Redesigning a minibinder for a DUF1819 domain-containing protein

The target was a DUF1819 domain-containing protein from Methanobrevibacter, with this sequence: MKYSAGIMSHSFWYLETKNTAEYLAEDISKKELMELSLTENIYQVDSERRARELTNVCYRRLNGFSNDLLIYLSTCDQNSGKLLVLISILRNDKLFFEFMHEVFREHIILGNYTIKDSDLDIFFMNKSNQSEVIENWKDTTLRKVKTNYKNFLIEADLLEKEEGNYKIILPFVDFKLKELLTQNNLTPFLNAISGGI

The starting design was an 87-residue minibinder: MDLFSSSALTEAQVQQYVQQILSQGLSSDEARERLRQFLRALRARHRQDDRRDQRRGRGSSSRDRRRRNYLYYYLFLETADAVRALR

None of these binders was made or tested, and every structure and binding outcome here is a computed prediction.

In the first round, Y70M+V83I rendered the binder more potent in predicted binding. Both positions lie on its third helix. Tyr70 had hydrogen-bonded to the target's Asp174 and rested against Lys176, and methionine kept only the Lys176 contact. Val83 had just grazed the target's Glu26 and Asp27, whereas the larger isoleucine packed against Glu26. That closer fit may have outweighed the lost hydrogen bond, although the mutations were not tried separately. This variant became the template, the best design so far and the basis for the next round.

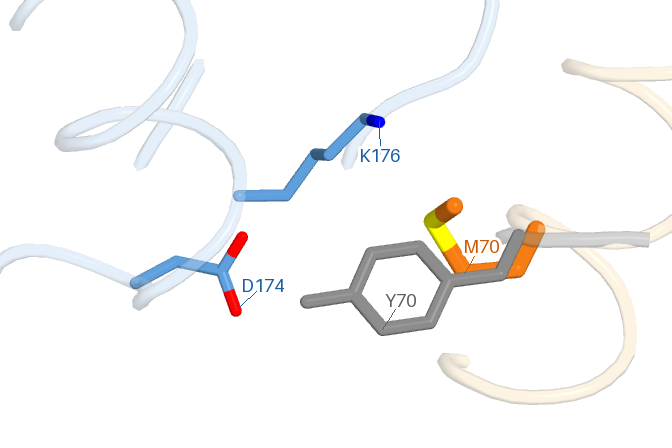
Y70M near the target's Asp174 and Lys176, with the old side chain in gray, the new one in orange and target residues in blue. These views use one predicted model apiece and draw its polar contacts as dashes; the text goes by what most predictions agree on, which may be fewer bonds.

The R84K variant, also changed on the third helix, was modelled as a stronger binder than the template. Arg84 had formed a salt bridge with the target's Asp27 and hydrogen bonds to Asn67 and the backbone of Leu24. Lysine only brushed Asp27 and Asn67. Meanwhile, the binder's Ala80 settled against the target's Ala25, and its Arg87 stopped packing against Asp27. Perhaps the slimmer side chain let the helix sit differently, but the contacts do not readily explain the gain. Lys84 was carried forward.

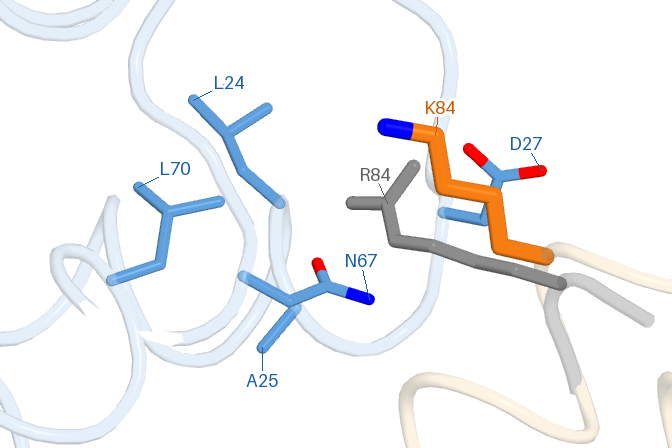
R84K with the target's Leu24, Ala25, Asp27 and Asn67.

The R47K variant was predicted to bind the target about as well as the template. On the binder's second helix, Arg47 had made a salt bridge with the target's Glu22. Lysine kept the positive charge but found no steady partner, which suggests that this bridge contributed little. The template was unchanged.

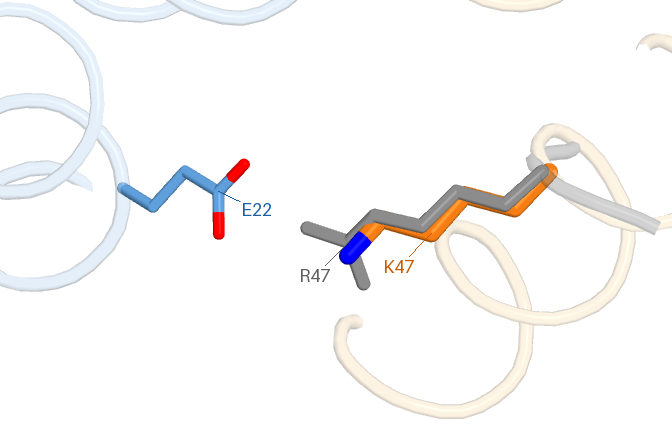
R47K beside the target's Glu22.

Given R40E, the binder was expected to bind far worse. Arg40, on the second helix, had lain against the target's Glu26 and formed a salt bridge with it. With glutamate there, the complex could not be modelled reliably. The likely reason is that a negative charge now faced another negative charge, turning attraction into repulsion. The mutation was dropped.

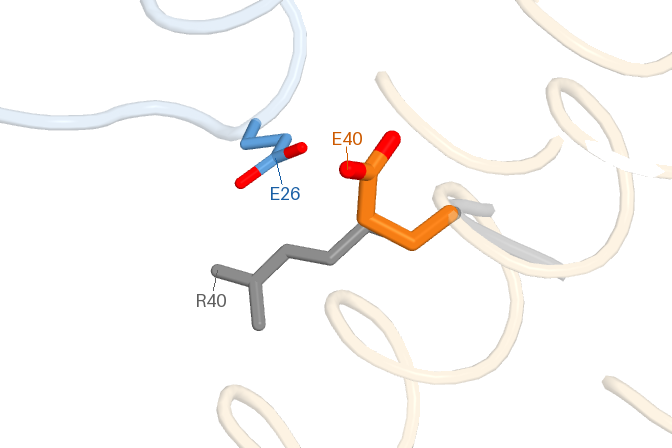
R40E, laid onto the template's pose, with the target's Glu26.

The next round, R47K+D50Q+Y72A, brought a predicted improvement on the template. This time the binder's Lys47 did hold the salt bridge to the target's Glu22. Neither Asp50, on the second helix, nor Tyr72, on the third, had made steady contact; now Gln50 lightly touched the target's Thr75 and Ala72 packed against it. Elsewhere, the binder's Arg66 regained a salt bridge to Asp174, while its Arg43 lost a hydrogen bond to the backbone of Glu22.

Removing a negative charge and a bulky ring may have eased the approach to this acidic target. Since R47K alone had been neutral, the gain probably involved one or both of the other mutations. All three entered the template.

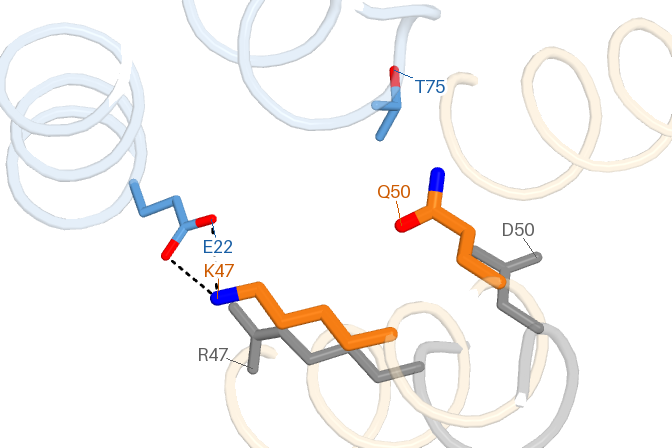
R47K and D50Q with the target's Glu22 and Thr75.

For R66Y+M70N+A80Q, computed binding was far weaker than the template's. Along the binder's third helix, Arg66 had paired with the target's Asp174, Met70 had leaned on Lys176, and Ala80 had nestled against Ala25 and Ile71, its backbone hydrogen-bonding to Asn67. No dependable arrangement emerged for the variant. Losing a charge, shortening a nonpolar side chain and crowding alanine's small space could each have hurt. None of the three was kept.

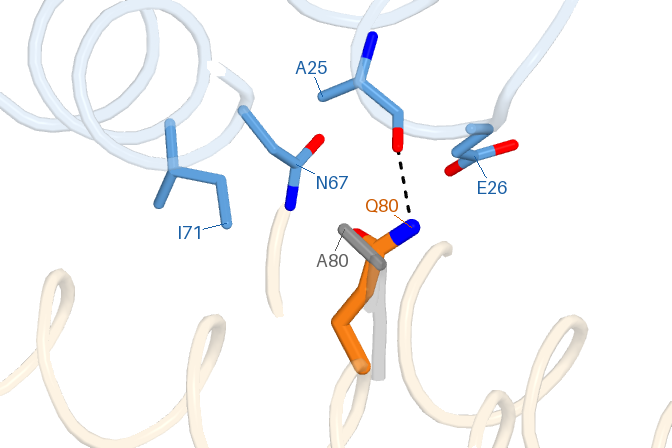
A80Q among the target's Ala25, Glu26, Asn67 and Ile71.

R32W+R43L+I83V rendered the binder much less potent in the prediction. On its second helix, Arg32 had formed a salt bridge with the target's Asp27, and Arg43 had bridged Glu22 and Glu26. Tryptophan and leucine can do neither, and the return to valine shortened the side chain that packed against Glu26. The variant's placement on the target was uncertain. The lost charges are the natural suspects, though this round could not separate the effects, and the template stood.

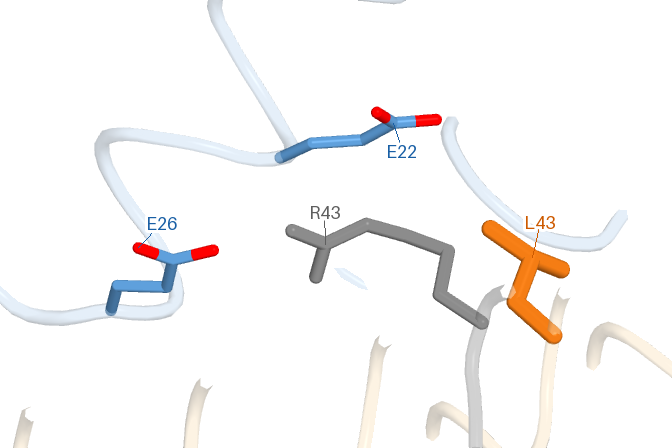
R43L, laid onto the template's pose, with the target's Glu22 and Glu26.

The R36N variant was predicted to be a much weaker binder than the template. From the second helix, Arg36 had packed against the target's Glu26 and hydrogen-bonded to the backbone of Glu26 and Asp27. Asparagine, polar but much shorter, made no lasting contact. The damage also spread, as the binder's Arg32 lost its bridge to Asp27 and its Arg40 let go of Glu26. Arg36 therefore seemed to anchor its neighbors as well as itself, and it stayed.

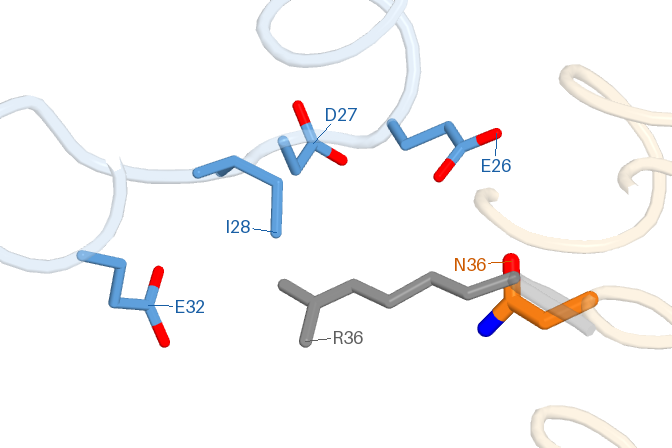
R36N with the target's Glu26, Asp27, Ile28 and Glu32.

The R40G+K84I variant bound far worse in the modelling. Glycine removed the binder side chain that paired with the target's Glu26, and it also tends to destabilize helices. Isoleucine put a branched, nonpolar group where Lys84 had skimmed the target's polar Asp27 and Asn67. No trustworthy complex was obtained. The result fits a need for arginine at position 40, as R40E suggested, but K84I may have contributed. Both were discarded.

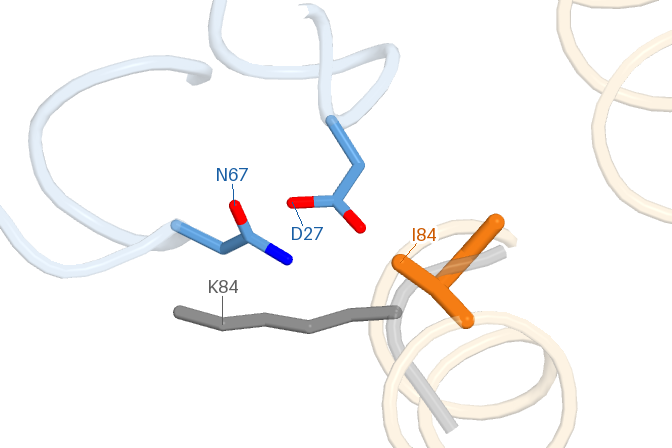
K84I, laid onto the template's pose, with the target's Asp27 and Asn67.

With K47Q, the binder was expected to bind no differently. The salt bridge from Lys47 to the target's Glu22 gave way to a glancing contact from neutral glutamine. Once again, a charge pair at this position looked dispensable, possibly because the binder's Arg43 also engaged Glu22. The template kept its lysine.

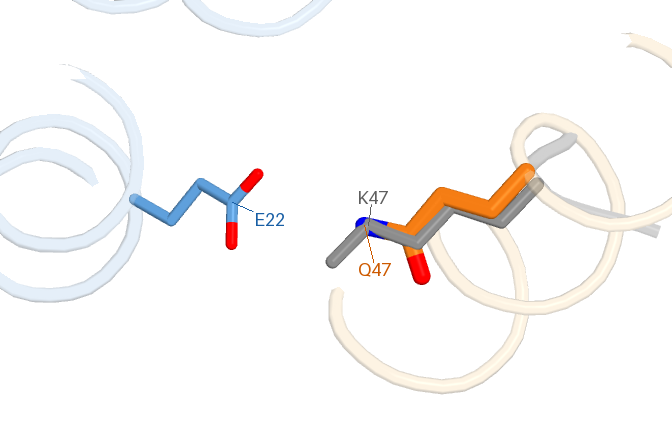
K47Q beside the target's Glu22.

Y74F produced no predicted change from the template. Tyr74, on the binder's third helix, had hydrogen-bonded to the target's Lys176. Phenylalanine, the same ring without the hydroxyl, made only faint contact with that lysine. A hydrogen bond to a flexible side chain is often worth little when water can substitute, which may have been the case here. Tyr74 was retained.

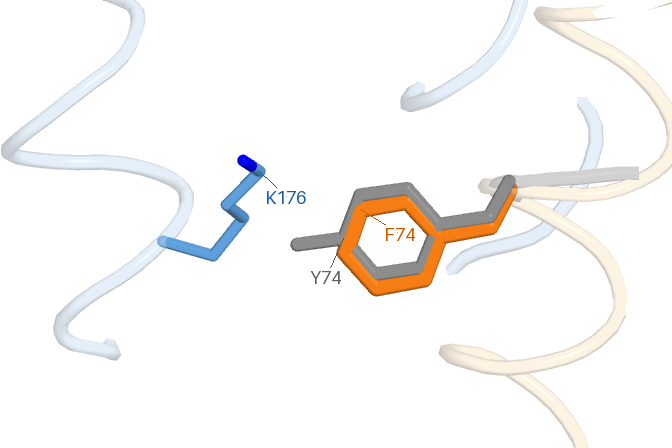
Y74F beside the target's Lys176.

When R36N+L39Y+M70E was assessed, its predicted binding was far weaker than the template's. The binder again lost the arginine that held the backbone of the target's Glu26 and Asp27. A larger tyrosine replaced Leu39, which had lightly touched Ala25 and Glu26, and glutamate replaced the methionine resting on Lys176. No convincing binding mode was found. R36N had been very damaging alone, so this round said little about the other two mutations, and none was adopted.

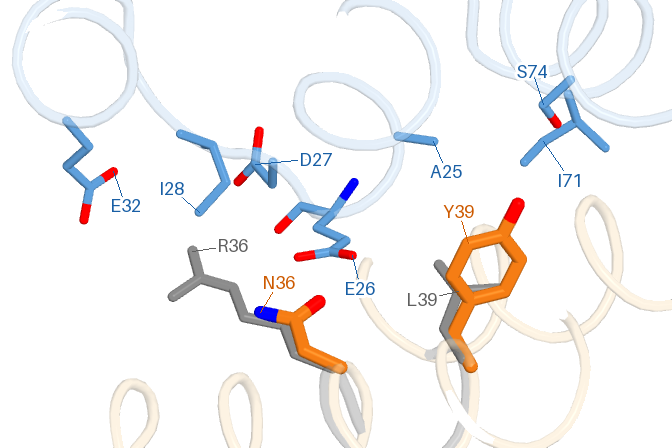
R36N and L39Y, laid onto the template's pose, with target residues including Ala25, Glu26, Asp27 and Ile71.

R32N rendered the binder far less potent in computed binding. Arg32 had reached the target's Asp27 through a salt bridge, for which asparagine has neither the length nor the charge, and the variant could not be placed with any certainty. Unlike the bridge from position 47, this one appeared essential. Its loss might also have sufficed to explain the earlier result with R32W+R43L+I83V. The arginine remained.

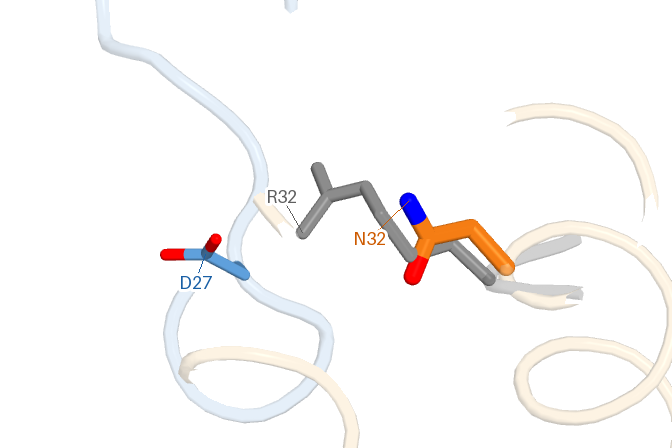
R32N, laid onto the template's pose, with the target's Asp27.

The K47F+Y73H variant was modelled as a far weaker binder than the template. The binder's Lys47 had paired with the target's Glu22, while its Tyr73, on the third helix, had packed among the target's Asp68, Ile71, Tyr72, Lys176 and Leu180. The variant gave no reliable structure of the complex. Since position 47 had tolerated losing its charge, suspicion falls on histidine, a smaller and more polar ring that might fill this site poorly. Still, a bulky phenylalanine near Glu22 could have done harm of its own. Neither mutation was kept.

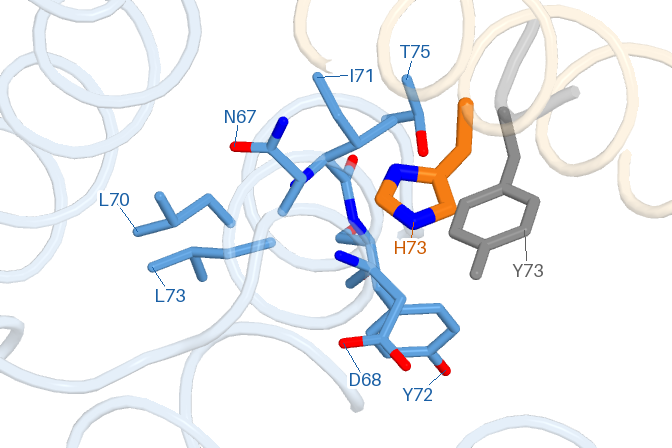
Y73H, laid onto the template's pose, with target residues including Asp68, Ile71 and Tyr72.

The R32M+R36V+F76W variant was predicted to bind much worse. It exchanged both binder arginines facing the target's Glu26 and Asp27 for nonpolar residues, and enlarged Phe76, which had packed against the target's Ile71 and Thr75. Its position on the target was left unresolved. Replacing either arginine alone had already been costly, so tryptophan could not be judged from this result. The template stayed as it was.

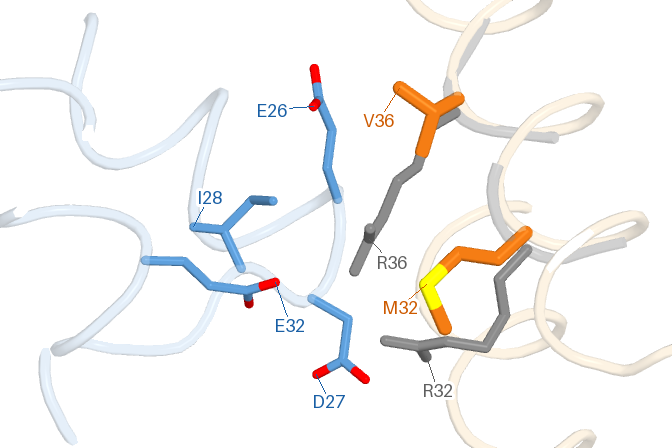
R32M and R36V, laid onto the template's pose, with the target's Glu26, Asp27, Ile28 and Glu32.

Given A80P, the binder was expected to bind far more weakly. Ala80 had fitted against the target's Ala25 and Ile71, with a backbone hydrogen bond to Asn67, and no credible complex was found with proline. Proline lacks the backbone hydrogen that a helix needs, so it probably distorted the third helix just where it met the target. Alanine was kept.

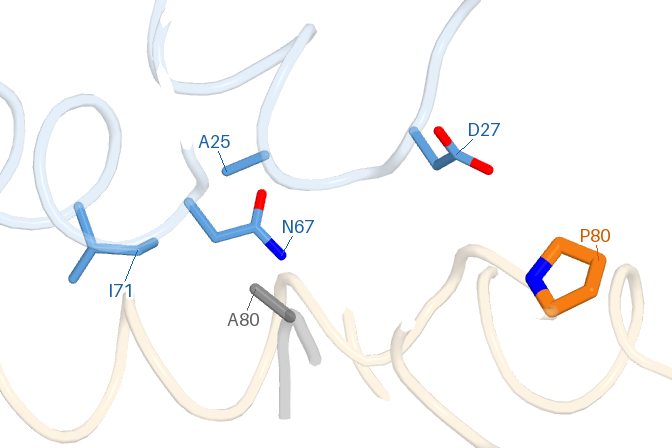
A80P, laid onto the template's pose, with the target's Ala25, Asp27, Asn67 and Ile71.

F76M was a predicted improvement on the template. Methionine, on the binder's third helix, packed against the target's Ile71 and Thr75, just as phenylalanine had. The difference appeared on the second helix, where the binder's Leu39 now packed properly against the target's Ala25 and Glu26. A flexible chain in place of a rigid ring may have allowed both helices to settle closer to the target. This variant became the template.

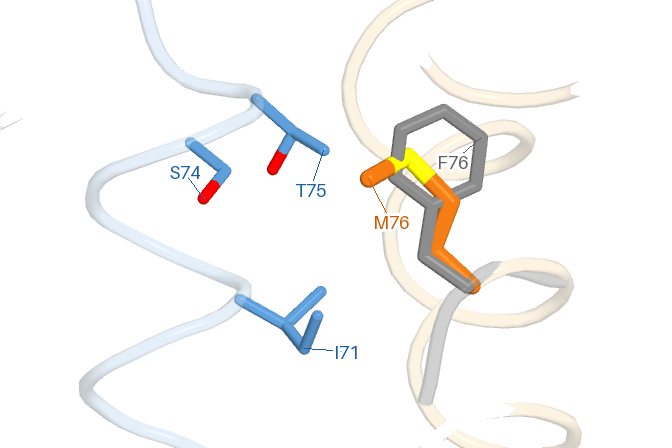
F76M with the target's Ile71, Ser74 and Thr75.

For D81N, computed binding was on par with the template's. Asp81, on the binder's third helix, had hydrogen-bonded to the target's Asn67, and asparagine did the same. The two side chains have nearly the same shape, and the negative charge seemed unnecessary for this contact. The template kept Asp81.

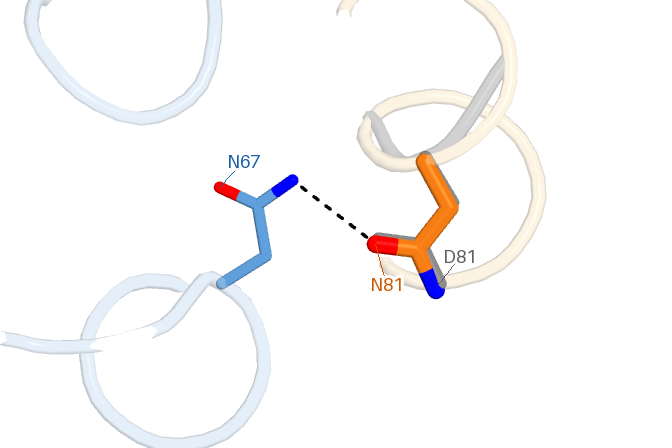
D81N beside the target's Asn67.

The best design overall was therefore the template produced by F76M, which carried R47K+D50Q+Y70M+Y72A+F76M+V83I+R84K relative to the start. It was predicted to bind far better than the starting design, with a confidently modelled interface.

Its sequence was: MDLFSSSALTEAQVQQYVQQILSQGLSSDEARERLRQFLRALRARHKQDQRRDQRRGRGSSSRDRRRRNMLAYYLMLETADAIKALR

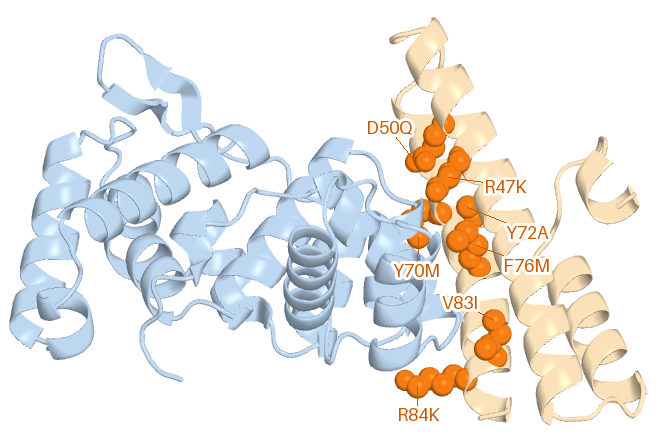
The final complex, with the target in pale blue, the binder in pale orange and the side chains that differ from the start as orange spheres.

For this target, the predictions favored long, positively charged side chains along the binder's second helix, facing the target's acidic Glu22, Glu26 and Asp27. The evidence was clearest for the binder's Arg32, Arg36 and Arg40, where single replacements were each very costly. Its Arg43 bridged Glu22 and Glu26 but was changed only in combination, while position 47 accepted arginine, lysine or glutamine.

On the third helix, the predictions favored close, largely nonpolar packing around the target's Ile71 and Thr75, with methionine preferred to phenylalanine at binder position 76. The best design also had a large aromatic ring at 73, small alanines at 72 and 80, methionine at 70 and isoleucine at 83, though their individual contributions were less certain. Lysine was preferred to arginine at 84, and neither the hydroxyl at 74 nor the charge at 81 appeared necessary. What the predictions argued against was shortening or neutralizing the binder's arginines beside the target's Glu26 and Asp27, placing an acid opposite Glu26, and putting proline into the third helix where it meets the target.